User: The target is Protein NATD1 from Meloidogyne: MCNNKMLNFYTSKLSTGNNGYRILIEMASRIVEHNIKNLFFFIRLADKNQAILEYKKLPNQILELYHTEVPKEFGGKGIAKDLVKGAFRYCIDNNYKIYPTCSYVQKYSKDLATEEEKKIVVTDLK

The starting minibinder is: SIIERIQPLILEYSARLFSFVAAQGGYMFVEDDEDEENAKAYREFRRLRSIVLTLTELLEYYSQ

In silico complex, binder last:
């Protein structure tokens, strides 16, 4: 649980004046949501935009993460990273493995994933 | 002033929002179905987030 660390980080950002409030908006807008019925994770963005990470359910408790899309106007801000971290958290908590077929999730699994996250990645369905 | 009234509310509702999300596991997971308890939690999340965003936009407006 990172609740106290998030709160301290948050209040620290507020103390940096007007720029702190923009950071607050960005953090509140970065909360990952999961549409379990329709098999995608998403983040709501400004102007009715959204970033999305779609998956399929495969046999044996595997989710195939096959499509990541972030609108161009919002690129380079770590939004895709936030989506993938949310998907990994869900899978870890619910005993799923991740089969990454989307290029961004493959890159995340190789370059950015924590040791806990790497343990649930499968690269071969056998 | 309006600004002096808004700032503490932003702090209060931001703390509520992020504490609520942390209690749900760190990210909000929405199940669009017949689970009323989950639907209630998702509505509370949307309410808190809307309050934070609206108050922050108002603060920016009145700070010009």
């Amino acid at each position: 649980m990172c609740n106290n660390k998030m709160l301290n980080f948050y209040t620290s950002k507020l103390s940096t004046g007007n720029n702190g409030y923009r950071i607050l908006i960005e953090m509140a807008s970065r909360i990952v949501e999961h549409n379990i019925k329709n098999l995608f994770f998403f983040i709501r963005l400004a102007d009715k935009n959204q970033a999305i990470l779609e998956y399929k359910k495969l046999p044996n408790q595997i989710l195939e993460l096959y499509h990541t899309e972030v609108p161009k106007e919002f690129g380079g801000k770590g939004i895709a990273k936030d989506l993938v971290k949310g998907a990994f958290r869900y899978c870890i908590d619910n005993n799923y493995k991740i089969y990454p077929t989307c290029s961004y999730v493959q890159k995340y699994s190789k370059d950015l994933a924590t040791e806990e996250e790497k343990k649930i990645v499968v690269t071969d369905l056998k | 002033s309006i600004i002096e009234r808004i700032q503490p509310l932003i702090l209060e509702y931001s703390a509520r929002l992020f504490s609520f999300v942390a209690a749900q596991g760190g990210y909000m997971f929405v199940e669009d179905d017949e689970d009323e308890e989950n639907a209630k939690a998702y509505r509370e999340f949307r309410r808190l987030r809307s309050i934070v965003l609206t108050l922050t936009e108002l603060l920016e407006y009145y700070s010009q």

All structures and binding effects here are computed, and would need experiments to confirm them.

What happens to predicted binding with E to G at binder position 31?

Expert: Very little, so the starting design stays as the baseline. This loop glutamate only grazes target H34, and glycine only grazes target K37, so there seems to be little at stake.

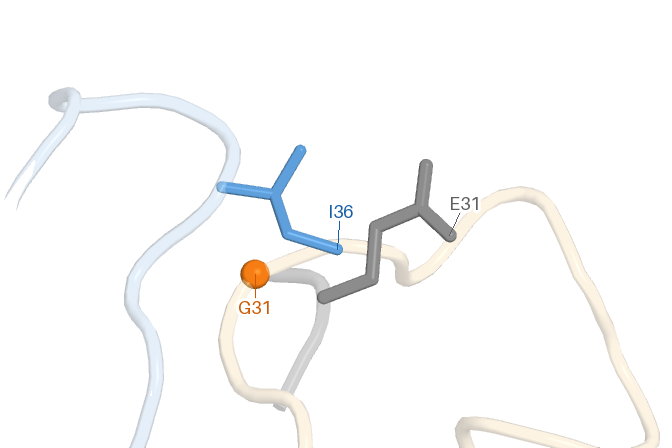
E to G at position 31 near target I36, with old side chains gray, new ones orange and target residues blue. Here and below, any dashes link polar atoms that lie close in one sampled model; a bond that most other predictions lack is treated as absent in the text.

User: Is L to F at position 53 harmful or helpful to the modelled complex?

Expert: Neither, and the baseline stands. In helix 2, leucine lightly brushes target I25, A28 and S29. The larger ring rests against A28 and S29, but binder Y42 loses its hydrogen bond to target R44, perhaps offsetting the gain.

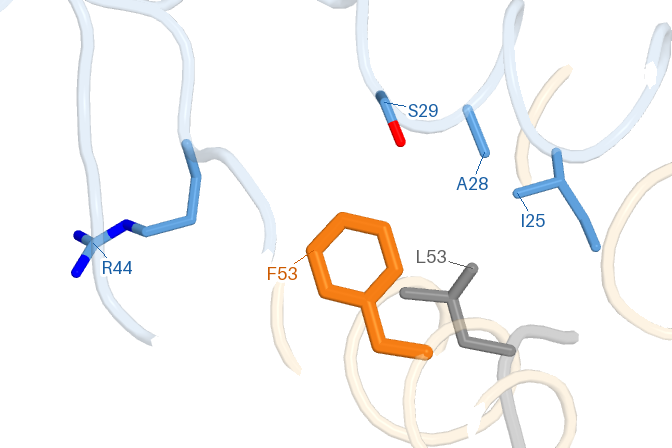
L to F at position 53, with target I25, A28, S29 and R44.

User: What does F to I at position 45 do to predicted affinity?

Expert: It reduces it, so F45 stays. This helix 2 ring lies against target I31 and E33. The variant cannot be placed reliably, but a shorter, branched side chain may fail to cover that surface.

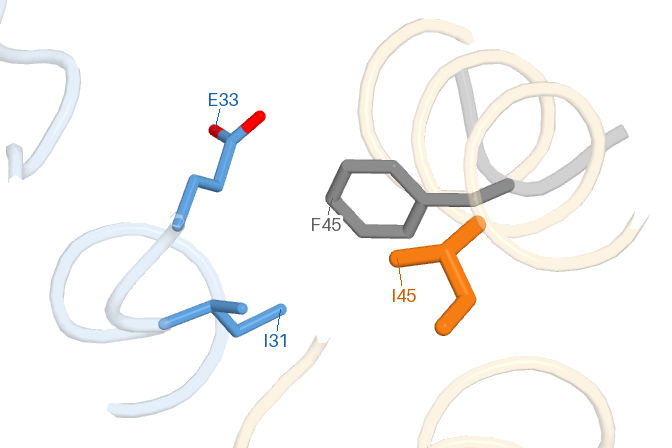
F to I at position 45, with target I31 and E33.

User: With S to F at position 14, V to M at 21 and R to K at 49, is the binder predicted to be stronger or weaker than the baseline?

Expert: Weaker, so none is kept. In helix 1, S14 sits against target L24 and V21 against target I31, while R49 in helix 2 forms a salt bridge with target E33. The variant's binding geometry is uncertain. Extra bulk could crowd helix 1, but no single substitution can be blamed.

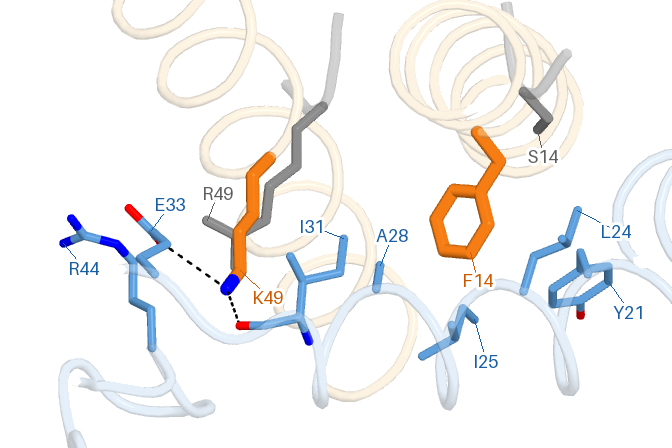
R to K at position 49 and S to F at 14, with target residues including L24, E33 and R44.

User: What happens if we go with F to N at position 29?

Expert: Predicted binding improves greatly, making this the baseline. The loop phenylalanine lies against target H34 and Y90. Asparagine instead hydrogen-bonds to H34 and contacts target I36, while binder V30 also settles against H34. A small polar side chain probably complements the loop's backbone pairing with this target strand.

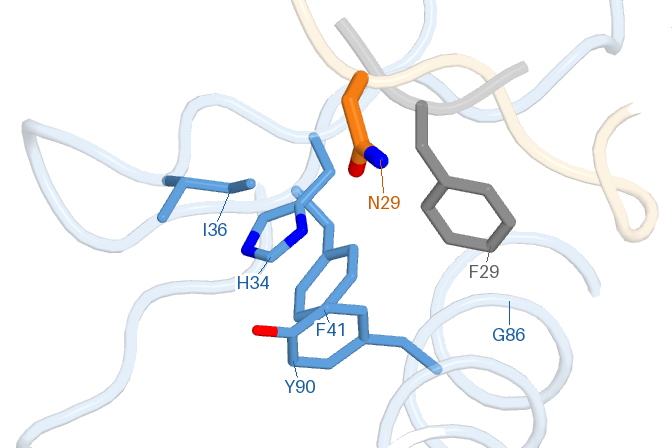
F to N at position 29, with target residues including H34, I36 and Y90.

User: Does combining S to Y at position 14, M to K at 28 and L to Y at 59 harm or help the modelled complex?

Expert: It harms it badly, and the set is dropped. Binder S14 meets target L24, M28 pairs its backbone with target V32 and H34, and L59 meets target Y21. No reliable arrangement emerges for the variant. An aromatic at position 14 again accompanies a loss, which suggests crowding without isolating it.

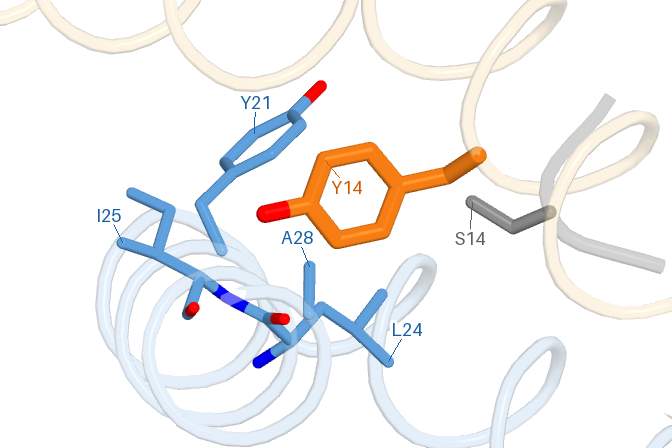
S to Y at position 14, with target Y21, L24, I25 and A28.

User: How does S to T at position 19 affect computed affinity?

Expert: It leaves it about the same, so S19 stays. Neither side chain makes a consistent target contact from this helix 1 position.

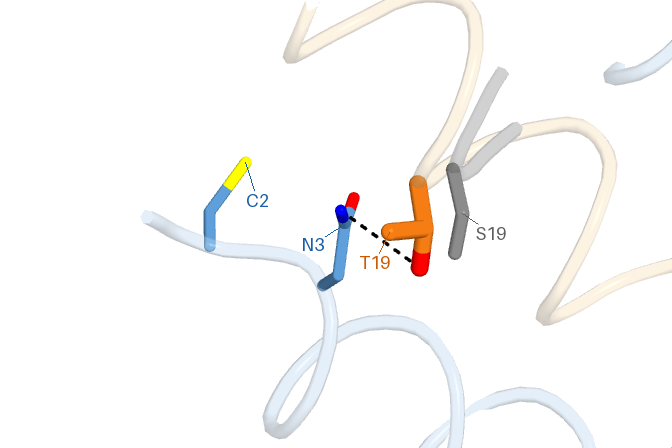
S to T at position 19, with target C2 and N3.

User: Which better describes T to I at position 56, a stronger predicted binder or a weaker one?

Expert: Neither, so the baseline holds. Both residues rest on target I25 from helix 2. Binder Y27 gains a hydrogen bond to target D93, without evident benefit.

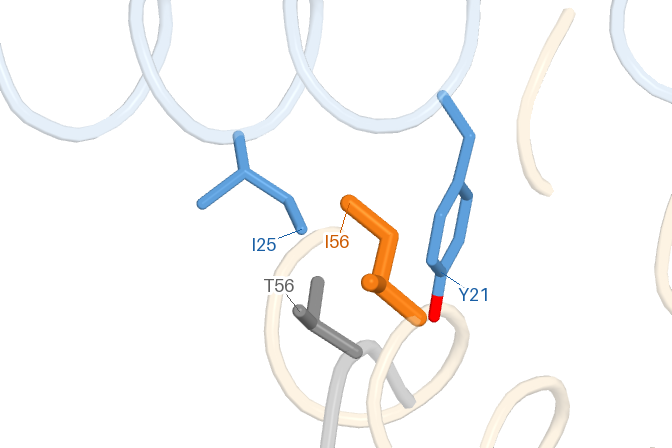
T to I at position 56, with target Y21 and I25.

User: What happens with A to K at position 41?

Expert: Predicted binding improves, and K41 joins the baseline. Neither residue at this helix 2 position steadily touches the target, so the contacts do not explain the gain.

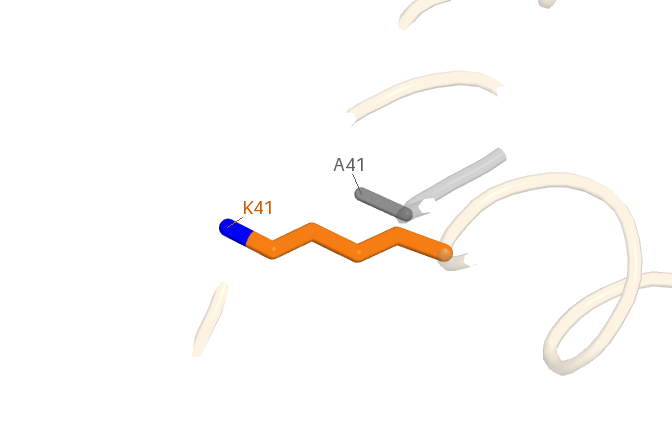
A to K at position 41, with no target residue near enough to draw.

User: Is V to L at position 52 harmful or helpful?

Expert: It is predicted to be roughly neutral, and is not kept. Both side chains just skim target A28 from helix 2. Binder R49 trades contact with target R44 for a salt bridge with target E33, apparently an even exchange.

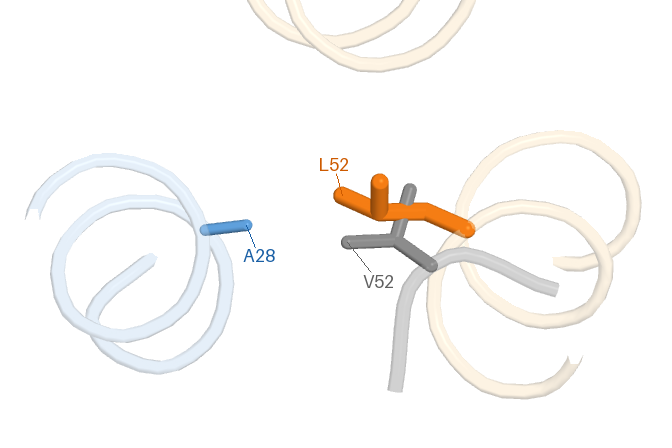
V to L at position 52, with target A28.

User: What do V to R at position 21 and R to F at 46 do to predicted affinity?

Expert: They reduce it sharply, so neither is kept. Valine's nonpolar contact with target I31 gives way to an arginine that touches target A28 and hydrogen-bonds to the backbone of target M27 and R30. In helix 2, F46 removes a positive charge near target R44 and lies against target E33 and R44. However, the binder shifts, and its L17 also leaves I31. The new contacts apparently cannot make up for the disturbed fit.

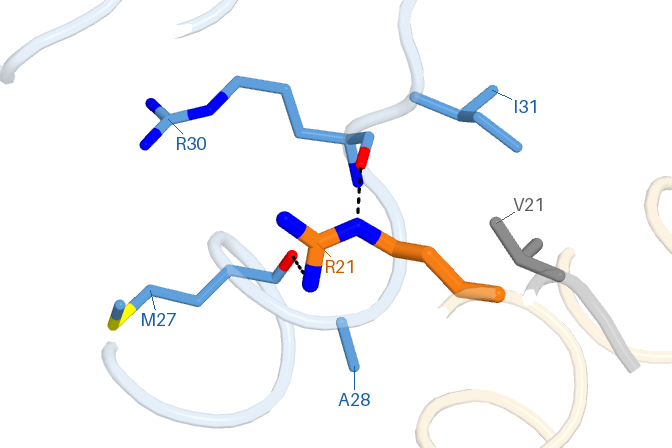
V to R at position 21, with target M27, A28, R30 and I31.

User: Is the variant with V to K at position 21 and R to Y at 46 expected to bind more strongly or more weakly?

Expert: Far more weakly, so the baseline stands. Lysine makes the same target contacts as arginine at 21, while Y46 hydrogen-bonds to target E33 and leans on target R44. The binder shifts again, separating its L17 from target I31 and its S14 from target L24. Both trials suggest that a long, charged residue suits the I31 patch poorly, although both also alter position 46.

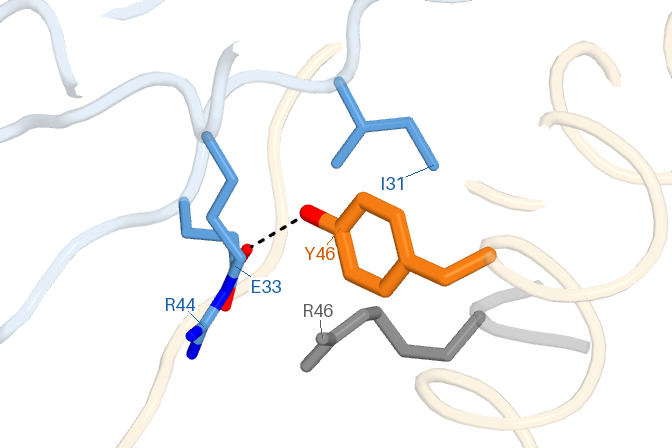
R to Y at position 46, with target I31, E33 and R44.

User: What happens to modelled binding with A to N at position 22?

Expert: It is roughly unchanged, so A22 stays. This helix 1 alanine has no consistent target partner, and asparagine scarcely reaches target M1.

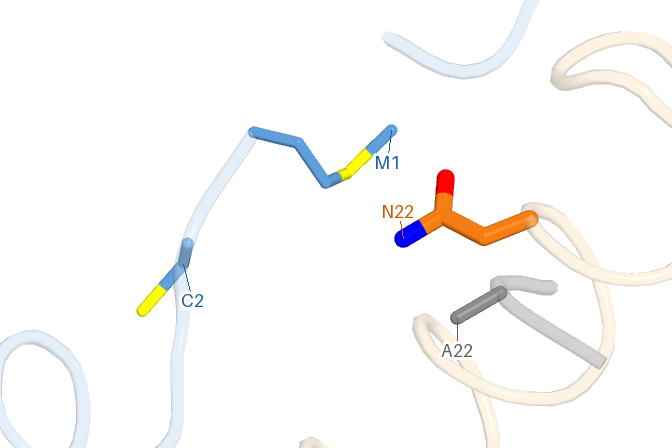
A to N at position 22, with target M1 and C2.

User: Are T to G at position 56 and L to V at 59 together harmful or helpful?

Expert: Helpful in the predictions, and both enter the baseline. Glycine gives up most of threonine's contact with target I25. L59 has no steady partner in the outgoing baseline, whereas valine meets target Y21. Binder R46, V52 and L53 also gain packing against target R44, A28 and S29, respectively. Smaller side chains may let helix 2 settle closer, though their separate effects are unknown.

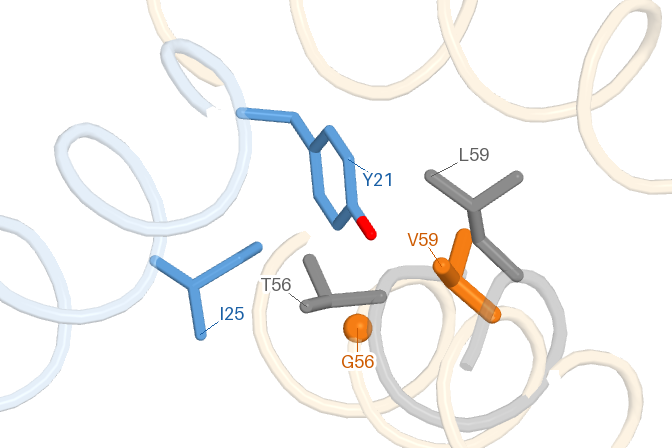
T to G at position 56 and L to V at 59, with target Y21 and I25.

User: What does E to D at position 60 do to expected affinity?

Expert: It makes little difference, so E60 stays. Both acids form a salt bridge from helix 2 to target R22, whose flexible side chain can probably accommodate either length.

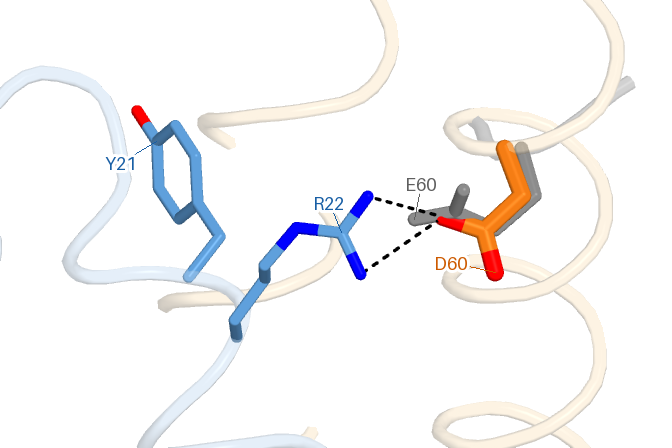
E to D at position 60, with target Y21 and R22.

User: Do F to L at position 20, K to A at 41 and V to L at 59 give a stronger or weaker predicted binder?

Expert: A stronger one, which becomes the baseline. Positions 20 and 41 lack steady target contacts before and after. The restored L59 touches target N18, where valine touches target Y21. Binder Q7 gains a hydrogen bond to N18, and binder V52 and E60 gain packing against target I25 and R22. These additions may explain the improvement, but no one substitution can take the credit.

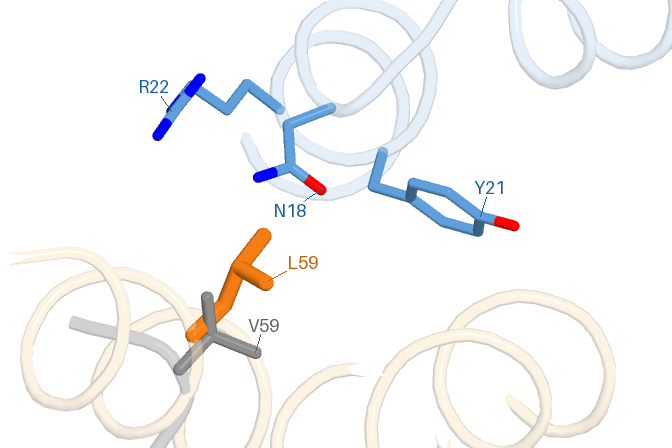
V to L at position 59, with target N18, Y21 and R22.

User: What happens with I to E at position 10 and G to V at 56?

Expert: Predicted binding gets much weaker, and both are dropped. In helix 1, I10 covers target Y21, L24 and I25. Glutamate instead hydrogen-bonds to target Y10, while V56 takes over that patch. Binder Q7 switches its hydrogen bond from target N18 to Y21, and binder L17 loses target A28. Putting a charge at a hydrophobic site is plausibly costly, but renewed bulk at 56 may also contribute.

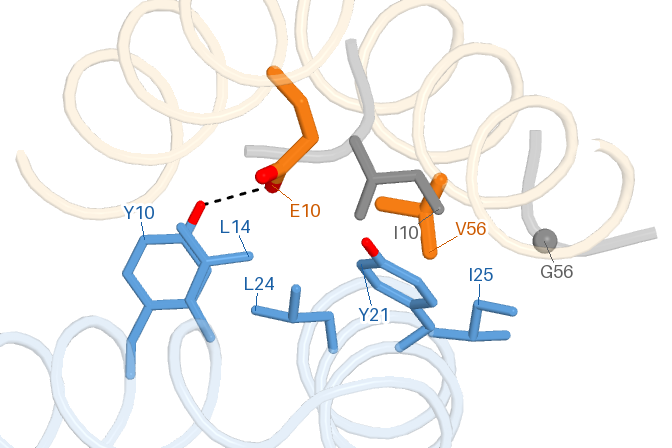
I to E at position 10 and G to V at 56, with target residues including Y10, Y21, L24 and I25.

User: Which design comes out best, and what does this target want from a binder?

Expert: The design with the best predicted binding is: SIIERIQPLILEYSARLFSLVAAQGGYMNVEDDEDEENAKAYREFRRLRSIVLTLGELLEYYSQ

It carries F to L at position 20, F to N at 29 and T to G at 56. Its interface is confidently modelled, and it is predicted to bind far better than the start.

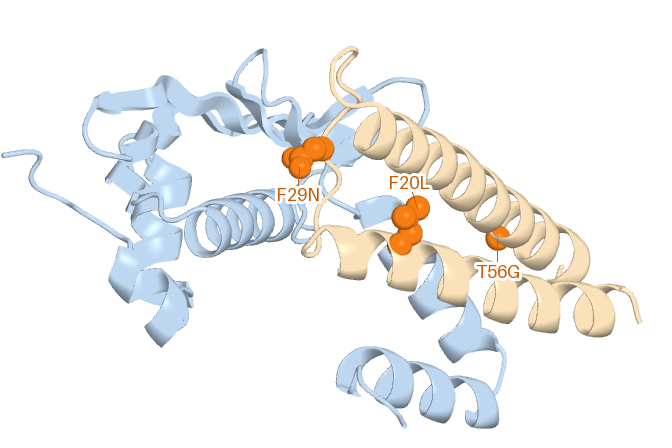
The whole final complex, with the target pale blue, the binder pale orange and side chains that differ from the start as orange spheres.

The predictions favor a nonpolar face on binder helix 1, where I10, L11, L17, F18 and V21 cover the target surface from L14 to I31, with a small serine at binder position 14. In the loop, they favor M28 and V30 pairing their backbones with the target around H34, Y27 reaching target Y90 and D93, and a hydrogen-bonding asparagine at 29, the clearest single gain.

On helix 2, they favor an aromatic F45 against target I31 and E33, alongside hydrogen bonds from Y42 to target E33 and R44. Either acid at 60 pairs with target R22, and glycine at 56 may help the helix fit.

The predictions argue against isoleucine at 45. Less certainly, because the evidence comes from combined substitutions, they also disfavor large aromatics at 14 and charged residues at 10 or 21, even when these charged residues add hydrogen bonds.